The starting design is a nanobody against AAEL001025-PA, a protein from the Endopterygota insects.

Target: MLDHKKCEAASQILNKAEPLFITRSEAFKFAVGDTIALPCEVSSPGSYMLAWKRGIAILTAGSTKVTPDPRVRLVNGYTLQILDASQQDAGDYICQMATMNPREITHHVEILAYNK

Starting design: QVQLVESGGGLVQAGGSLRLSCAASGSISSSDLLGWYRQAPGKQRELVAAILYDGRTIYADSVKGRFTLSRDNAKNTVYLQMNSLKPEDTAVYYCNVMGEGIYWGQGTQVTVSS

Co-folded model of the target and the binder:
Amino acid sequence: MLDHKKCEAASQILNKAEPLFITRSEAFKFAVGDTIALPCEVSSPGSYMLAWKRGIAILTAGSTKVTPDPRVRLVNGYTLQILDASQQDAGDYICQMATMNPREITHHVEILAYNK
Amino acid sequence: QVQLVESGGGLVQAGGSLRLSCAASGSISSSDLLGWYRQAPGKQRELVAAILYDGRTIYADSVKGRFTLSRDNAKNTVYLQMNSLKPEDTAVYYCNVMGEGIYWGQGTQVTVSS
């Protein structure tokens, strides 16, 4: 009986303490000049560091902008925006969460030739 | 691939100071974020402080002005100077590397008595 109560409590604590991504990895298409917008929502934000990365470069850490690129910002929580998209912005963007069991999602960005 | 060794924890009276160290080994790059989290009994692990390779720091609001994080890039070591300690700072403190992978140390206990 005591062991069952300890197991249930530990399981509930682990479930509540470990946030999960609500956002799923997606492929996005933007045109040159667009504002790129990449979502990253988690079930219980707060205590864990959430970082946006491009390759090995950290773009943001928590709410702090790390990249010197003036086009990059966070809006509405952890949505990554990149203003005035160019071909060099194409590729994979990783939203990473420093949980006990590390978790991440990857958005793939394709930049289309200007067609307006 | 990254190993983290924490040291410097202990028992201290409220108002006192401690200095935590975390030596990182293995593959650490200049784009990795090193830092400290803490976990009090029955609570979620929470960020305390993080430091970039260029020395920029990020602090939790609850520790700003009391804690100072620094790093020695030649030794791949971060230091957390904790001043004006309070009983609510009592926790296990974990070193963390956030980069290509996420790595944790085994933790060092800090106990602040009133």

Residues are numbered sequentially along each chain, not by an antibody scheme. Nothing here comes from an assay: the structures and all effects on binding are computed.

The nanobody sits on a patch of strands and loops, using both its framework and its CDRs. Its framework residues Y37, R45 and L47 meet the target's S47–M49 loop, while W104 lies against target A98 and T99. From CDR1, L33 rests on target M49. CDR2 reaches the target's T64–V66 loop, and CDR3 covers target Q96, A98 and P102.

## Variant 1: L33M

Binder L33, in CDR1, packs against target M49. The L33M form is predicted to grip the target far less tightly than the starting design. It has no reliable pose to inspect. Methionine is also hydrophobic, but it is longer and unbranched, so shape may matter here.

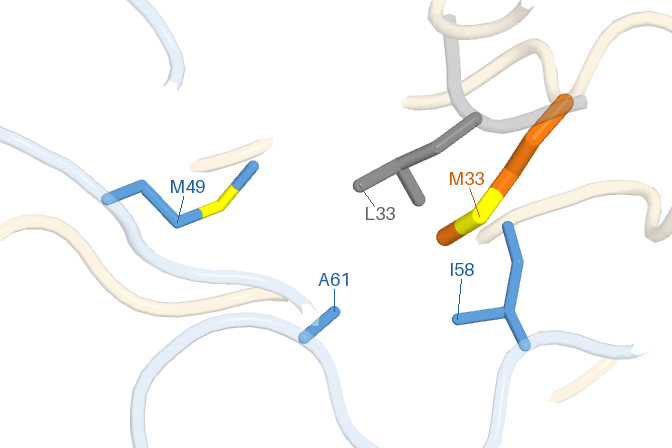
L33M beside target M49, I58 and A61, with the old side chain gray, the new one orange and target residues blue. Only one of the repeated predictions is pictured each time, with dashes for its possible hydrogen bonds; the discussion ignores those that don't recur across predictions.

## Variant 2: L33Y + G99D + E100F + I102V

Binder L33 contacts target M49. In CDR3, G99 hydrogen-bonds through its backbone to target K53 and Q96, E100 grazes that area, and I102 covers target Q96, A98 and P102. Together, the changes are predicted to weaken binding greatly. No dependable pose emerges, and the blame can't be assigned to any one change.

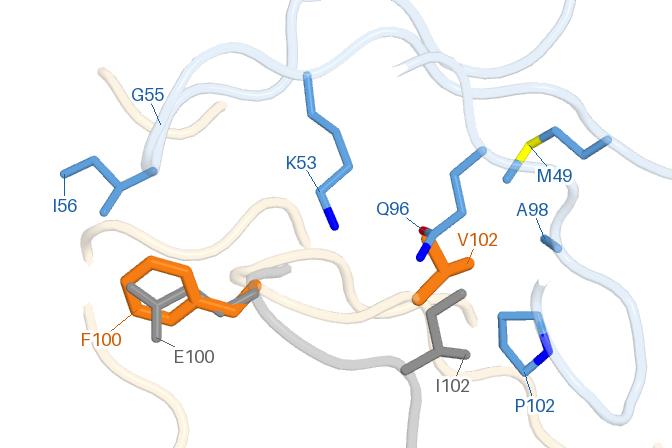
I102V and E100F near target K53, I56, Q96, A98 and P102.

## Variant 3: L33F

This puts an aromatic ring in place of the binder leucine resting on target M49. Following L33F, the modelled complex shows severely impaired binding. Its pose is uncertain, and my guess is that a rigid ring doesn't fit where the leucine does.

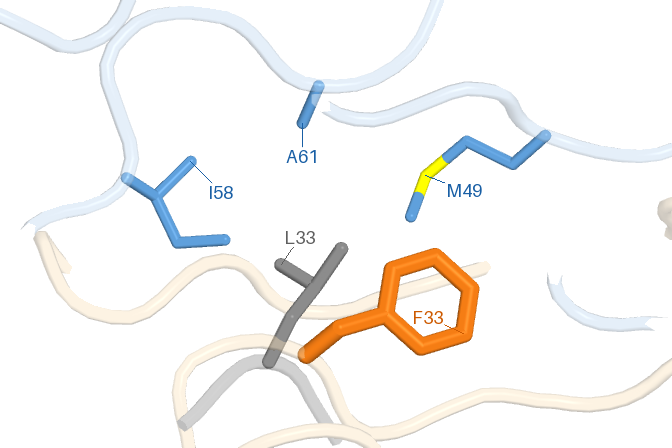
L33F with target M49, I58 and A61.

## Variant 4: S31E + R56N + G99D + E100R

Binder S31 and R56 hydrogen-bond to the backbones of target I56 and V66, respectively, while G99 and E100 sit by target K53 and Q96. If these changes go ahead, the running best is predicted to remain much the better binder. The variant finds no convincing placement. Shortening R56 or crowding the G99 backbone could each contribute.

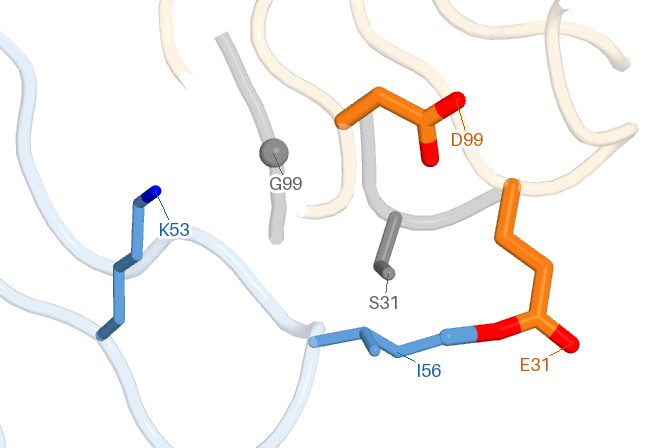
S31E and G99D near target K53 and I56.

## Variant 5: L33V

Here the binder's contact with target M49 is shortened by a carbon. For the L33V variant, we'd expect binding to be weaker than the running best's. The valine lies against target I58 instead, which suggests that it can't reach M49 and that the substitute contact is worth less.

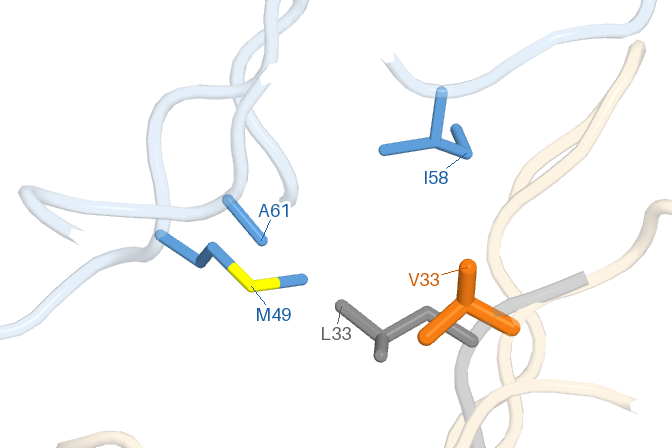
L33V among target M49, I58 and A61.

## Variant 6: L52Y

Binder L52, in CDR2, sits against target V66. Under L52Y, predicted binding is worse. The tyrosine only brushes target I58 and V66, and the nanobody shifts. New contacts form with target T64, V66 and I58, but binder L33 leaves target M49 and binder R45 leaves target Y48 and M100. The ring seems too bulky for the original arrangement.

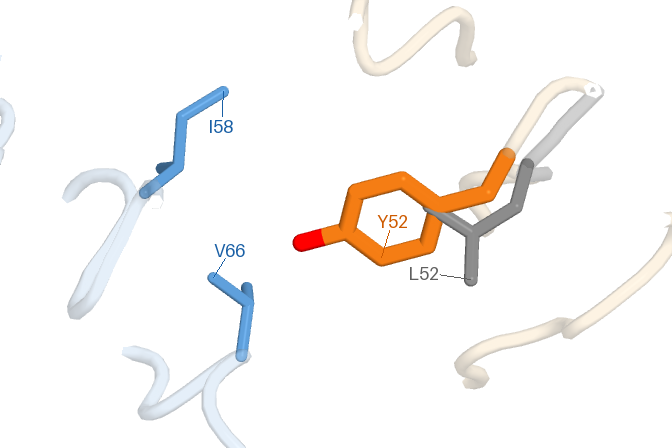
L52Y near target I58 and V66, with the old binder laid onto the new pose.

## Variant 7: I58F

Binder I58, also in CDR2, contacts target T64. The I58F form is predicted to grip the target more tightly, and it becomes the running best. The phenylalanine keeps T64 and also reaches target M49 and A61, so its broad face probably covers nonpolar surface that isoleucine leaves open. That apparently outweighs binder R45 losing target Y48 and binder M98 losing target A51.

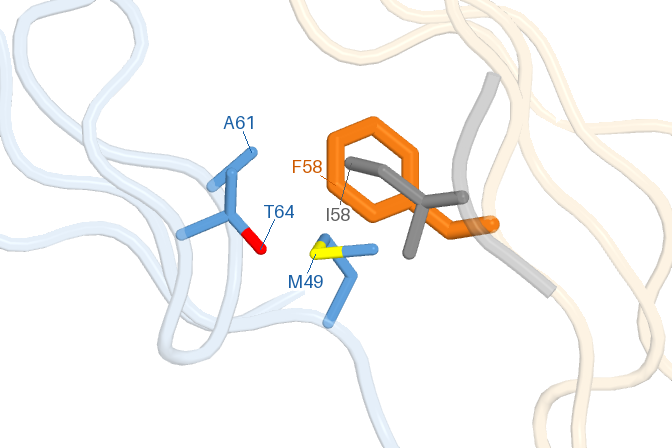
I58F with target M49, A61 and T64.

## Variant 8: R56M + N96V + M98I + I102T

Binder R56 bonds to the target V66 backbone. In CDR3, N96 skims target A98, M98 lies on target M49, Q96 and A98, and I102 covers target Q96, A98 and P102. This set is predicted to weaken binding sharply. No trustworthy pose results. Removing arginine's hydrogen-bond donors and reshaping the CDR3 packing are both plausible costs.

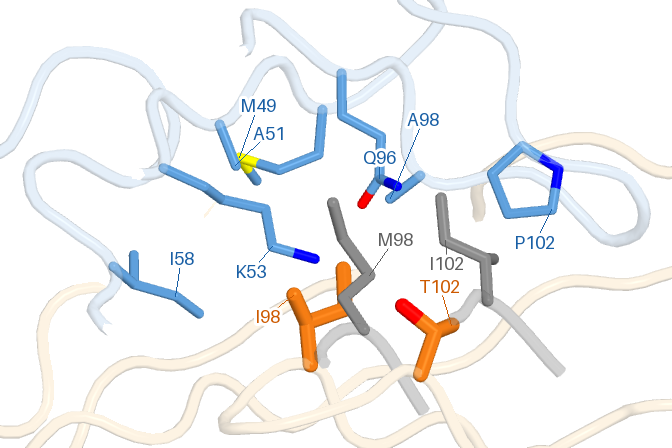
M98I and I102T near target M49, Q96, A98 and P102.

## Variant 9: I102E

Binder I102 presents a hydrophobic side chain to target Q96, A98 and P102. Following I102E, the complex shows badly impaired binding in the prediction. There is no settled pose, but a carboxylate against alanine and proline would likely give up water without gaining a partner.

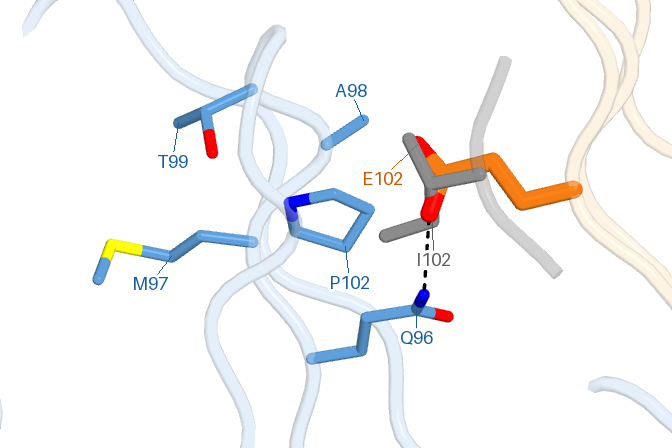
I102E beside target Q96, A98 and P102.

## Variant 10: L33Y

The binder leucine on target M49 becomes tyrosine, this time as a single change with F58 present. If L33Y goes ahead, the running best is expected to be the better binder by a wide margin. The variant can't be placed reliably. As with phenylalanine, the ring probably takes too much room.

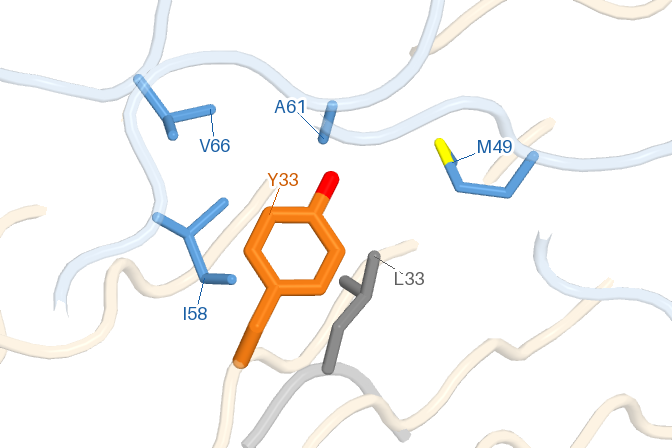
L33Y with target M49, I58, A61 and V66.

## Variant 11: S31A + D32N + L33F + R56H

In the running best, binder S31 rests on target I56, D32 grazes target I58, L33 contacts target M49, and R56 bonds to the target V66 backbone. We'd expect this variant's binding to be far weaker than the running best's. Its pose is unresolved. L33F alone does similar damage in the starting design, so this says little about the other changes.

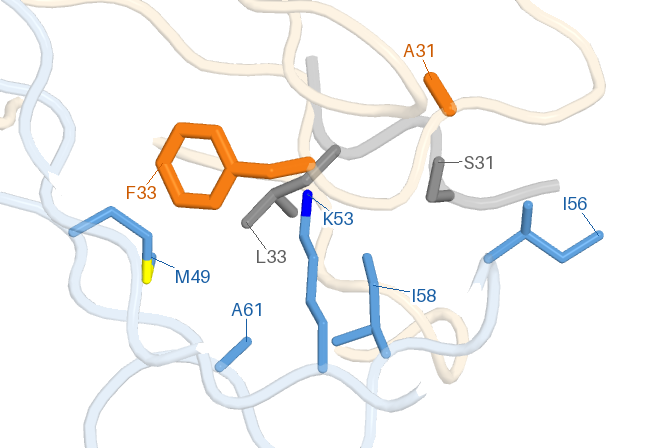
L33F and S31A near target M49, I56 and I58, with the variant laid onto the earlier design's pose.

## Variant 12: L52P

Proline replaces the binder leucine that meets target V66. Under L52P, computed binding is much worse. The proline still touches V66, but the pose moves: binder L33 trades target M49 for I58, and binder Y37 loses target Y48 and its hydrogen bond to the M49 backbone. Proline's constrained backbone may distort CDR2, with consequences across the interface.

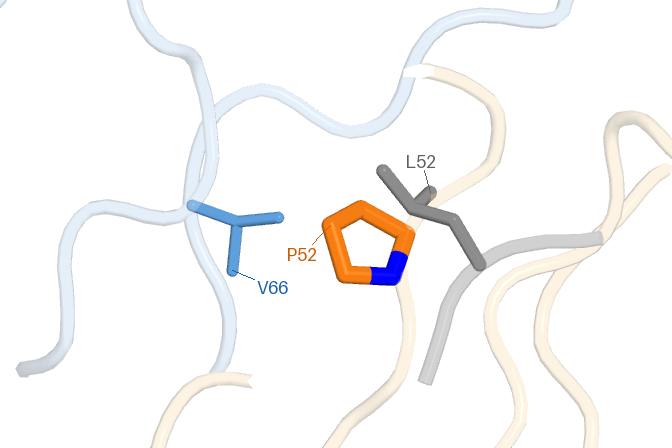
L52P beside target V66, with the old binder laid onto the new pose.

## Variant 13: S31E + D32A + G101R + I102V

Binder S31 lies on target I56, D32 skims target I58, G101 has no steady contact, and I102 covers target Q96, A98 and P102. This form is predicted to grip the target more tightly, so it carries forward as the running best. V102 keeps isoleucine's partners, while E31, A32 and R101 touch the target only lightly. The contacts don't explain the gain, and no single change can take the credit.

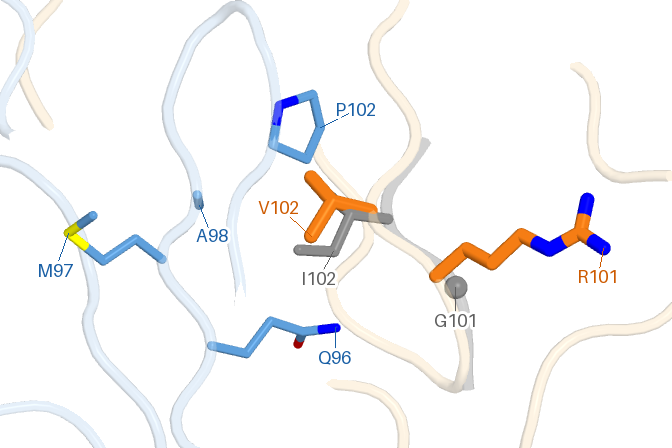
I102V and G101R near target Q96, M97, A98 and P102.

## Variant 14: S29Y + Y53K + F58N + N96W

Binder F58 spans target M49, A61 and T64. Binder S29 and N96 just brush target I56 and A98, respectively, and Y53 has no consistent partner. The combination is predicted to weaken binding drastically. No credible pose remains. Trading the F58 ring for a small polar amide is a natural suspect, though it isn't isolated here.

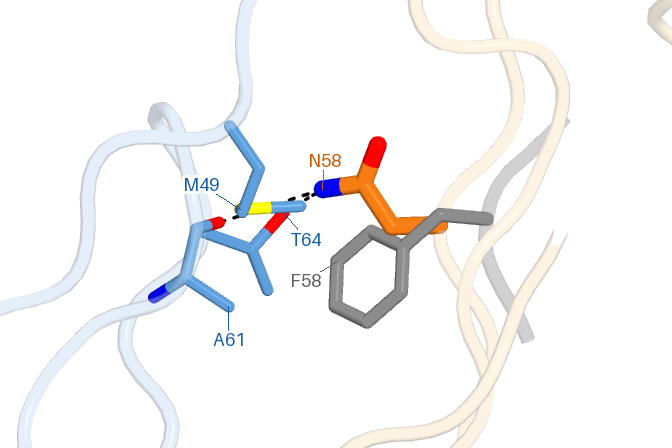
F58N with target M49, A61 and T64.

## Variant 15: F58L

The binder ring against target M49, A61 and T64 becomes an aliphatic side chain. Following F58L, modelled binding is heavily impaired. Leucine keeps only T64, much like the original isoleucine, and new contacts from binder M98 and E100 to target A51 and I56 don't compensate. This supports the idea that the ring's reach is what counts.

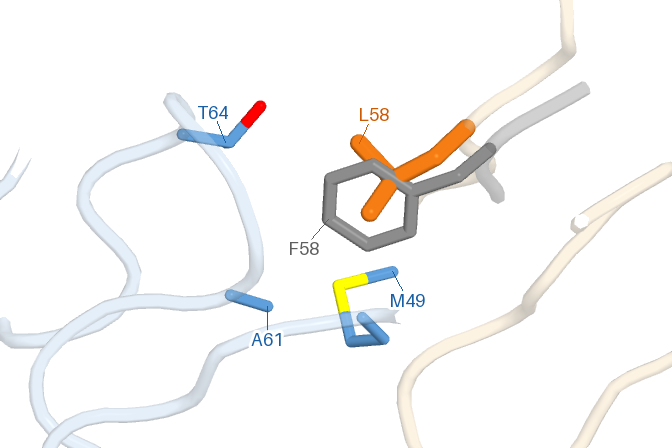
F58L beside target M49, A61 and T64.

## Variant 16: A50L

Binder A50, in CDR2, makes only glancing contact with target M49. If A50L goes ahead, the running best is predicted to stay far ahead as a binder. No clear pose forms. Binder L33 and F58 already flank M49, so there may be no space for a leucine.

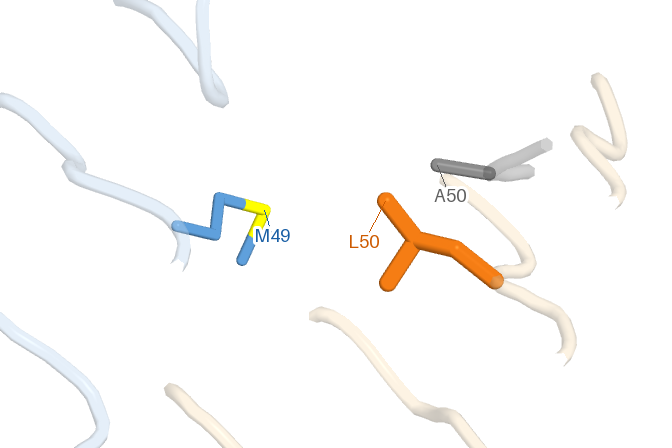
A50L next to target M49.

## Variant 17: R56K

Binder R56 now hydrogen-bonds to the backbones of target K65 and V66 and lies against V66. For R56K, we'd expect weaker binding than the running best's. Lysine loses those interactions and merely grazes target T64. Since the charge is unchanged, arginine's length and its forked set of hydrogen-bond donors are probably what this loop needs.

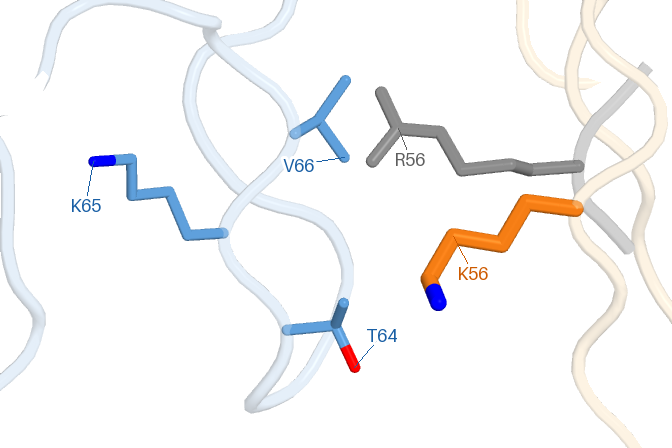
R56K with target T64, K65 and V66.

## Variant 18: L33E + L52D + G99D + V102G

Binder L33, L52 and V102 lie on target M49, V66 and the Q96/A98/P102 patch, respectively, and the G99 backbone bonds to target K53. Under these changes, predicted binding is far worse. There is no firm pose. Putting acids on hydrophobic surface while deleting the valine side chain likely removes much of the packing.

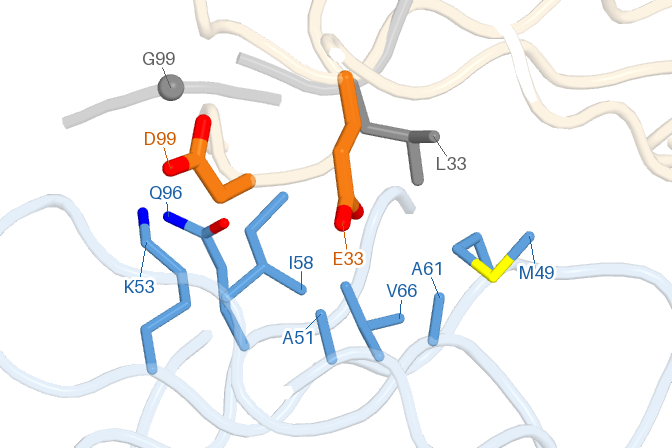
L33E and G99D near target M49, K53 and Q96, with the variant laid onto the earlier design's pose.

## Variant 19: L33V

Valine again replaces the binder leucine on target M49, now in the updated running best. The L33V form is predicted to grip the target far less tightly. V33 only skims target I58 and A61, and binder R56 loses its bond to the target V66 backbone. Binder M98 picks up target L50 and A51, but that apparently can't make up for the losses.

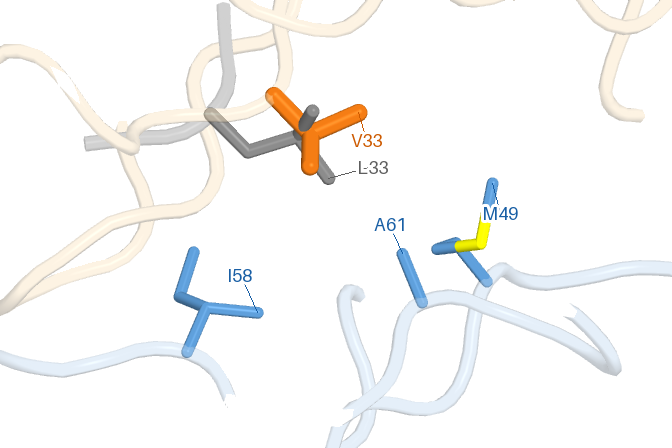
L33V near target M49, I58 and A61.

## The best design and what the target wants

The overall best is variant 13, which carries S31E + D32A + I58F + G101R + I102V. It is predicted to bind far better than the starting design, though its modelled interface is only moderately confident.

Final design: QVQLVESGGGLVQAGGSLRLSCAASGSISSEALLGWYRQAPGKQRELVAAILYDGRTFYADSVKGRFTLSRDNAKNTVYLQMNSLKPEDTAVYYCNVMGERVYWGQGTQVTVSS

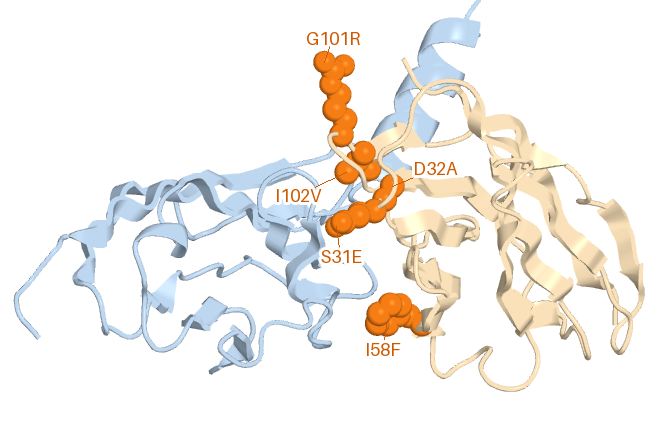
The final complex, with the target pale blue, the binder pale orange and the side chains that differ from the start as orange spheres.

The predictions favor a close hydrophobic fit around target M49. On the binder, that means leucine at 33, where smaller, longer and aromatic replacements all fare worse. It also means a small residue at 50 and phenylalanine at 58, which reaches across target M49, A61 and T64 as isoleucine and leucine do not.

At the target's K65–V66 backbone and V66 side chain, they favor binder R56 for hydrogen bonds and L52 for packing. Against target Q96, A98 and P102, binder position 102 suits a branched hydrophobic residue such as valine or isoleucine.

Binder M98 and G99 and framework residues Y37, R45, L47 and W104 also carry the modelled interface. None is changed alone, so keeping them is a cautious default. Binder positions 31, 32 and 101 make little contact and accept substitutions, at least in combination.

The things to avoid, by these predictions, are extra bulk at binder 33, 50 or 52, proline at 52, lysine at 56, loss of the ring at 58 and an acid at 102.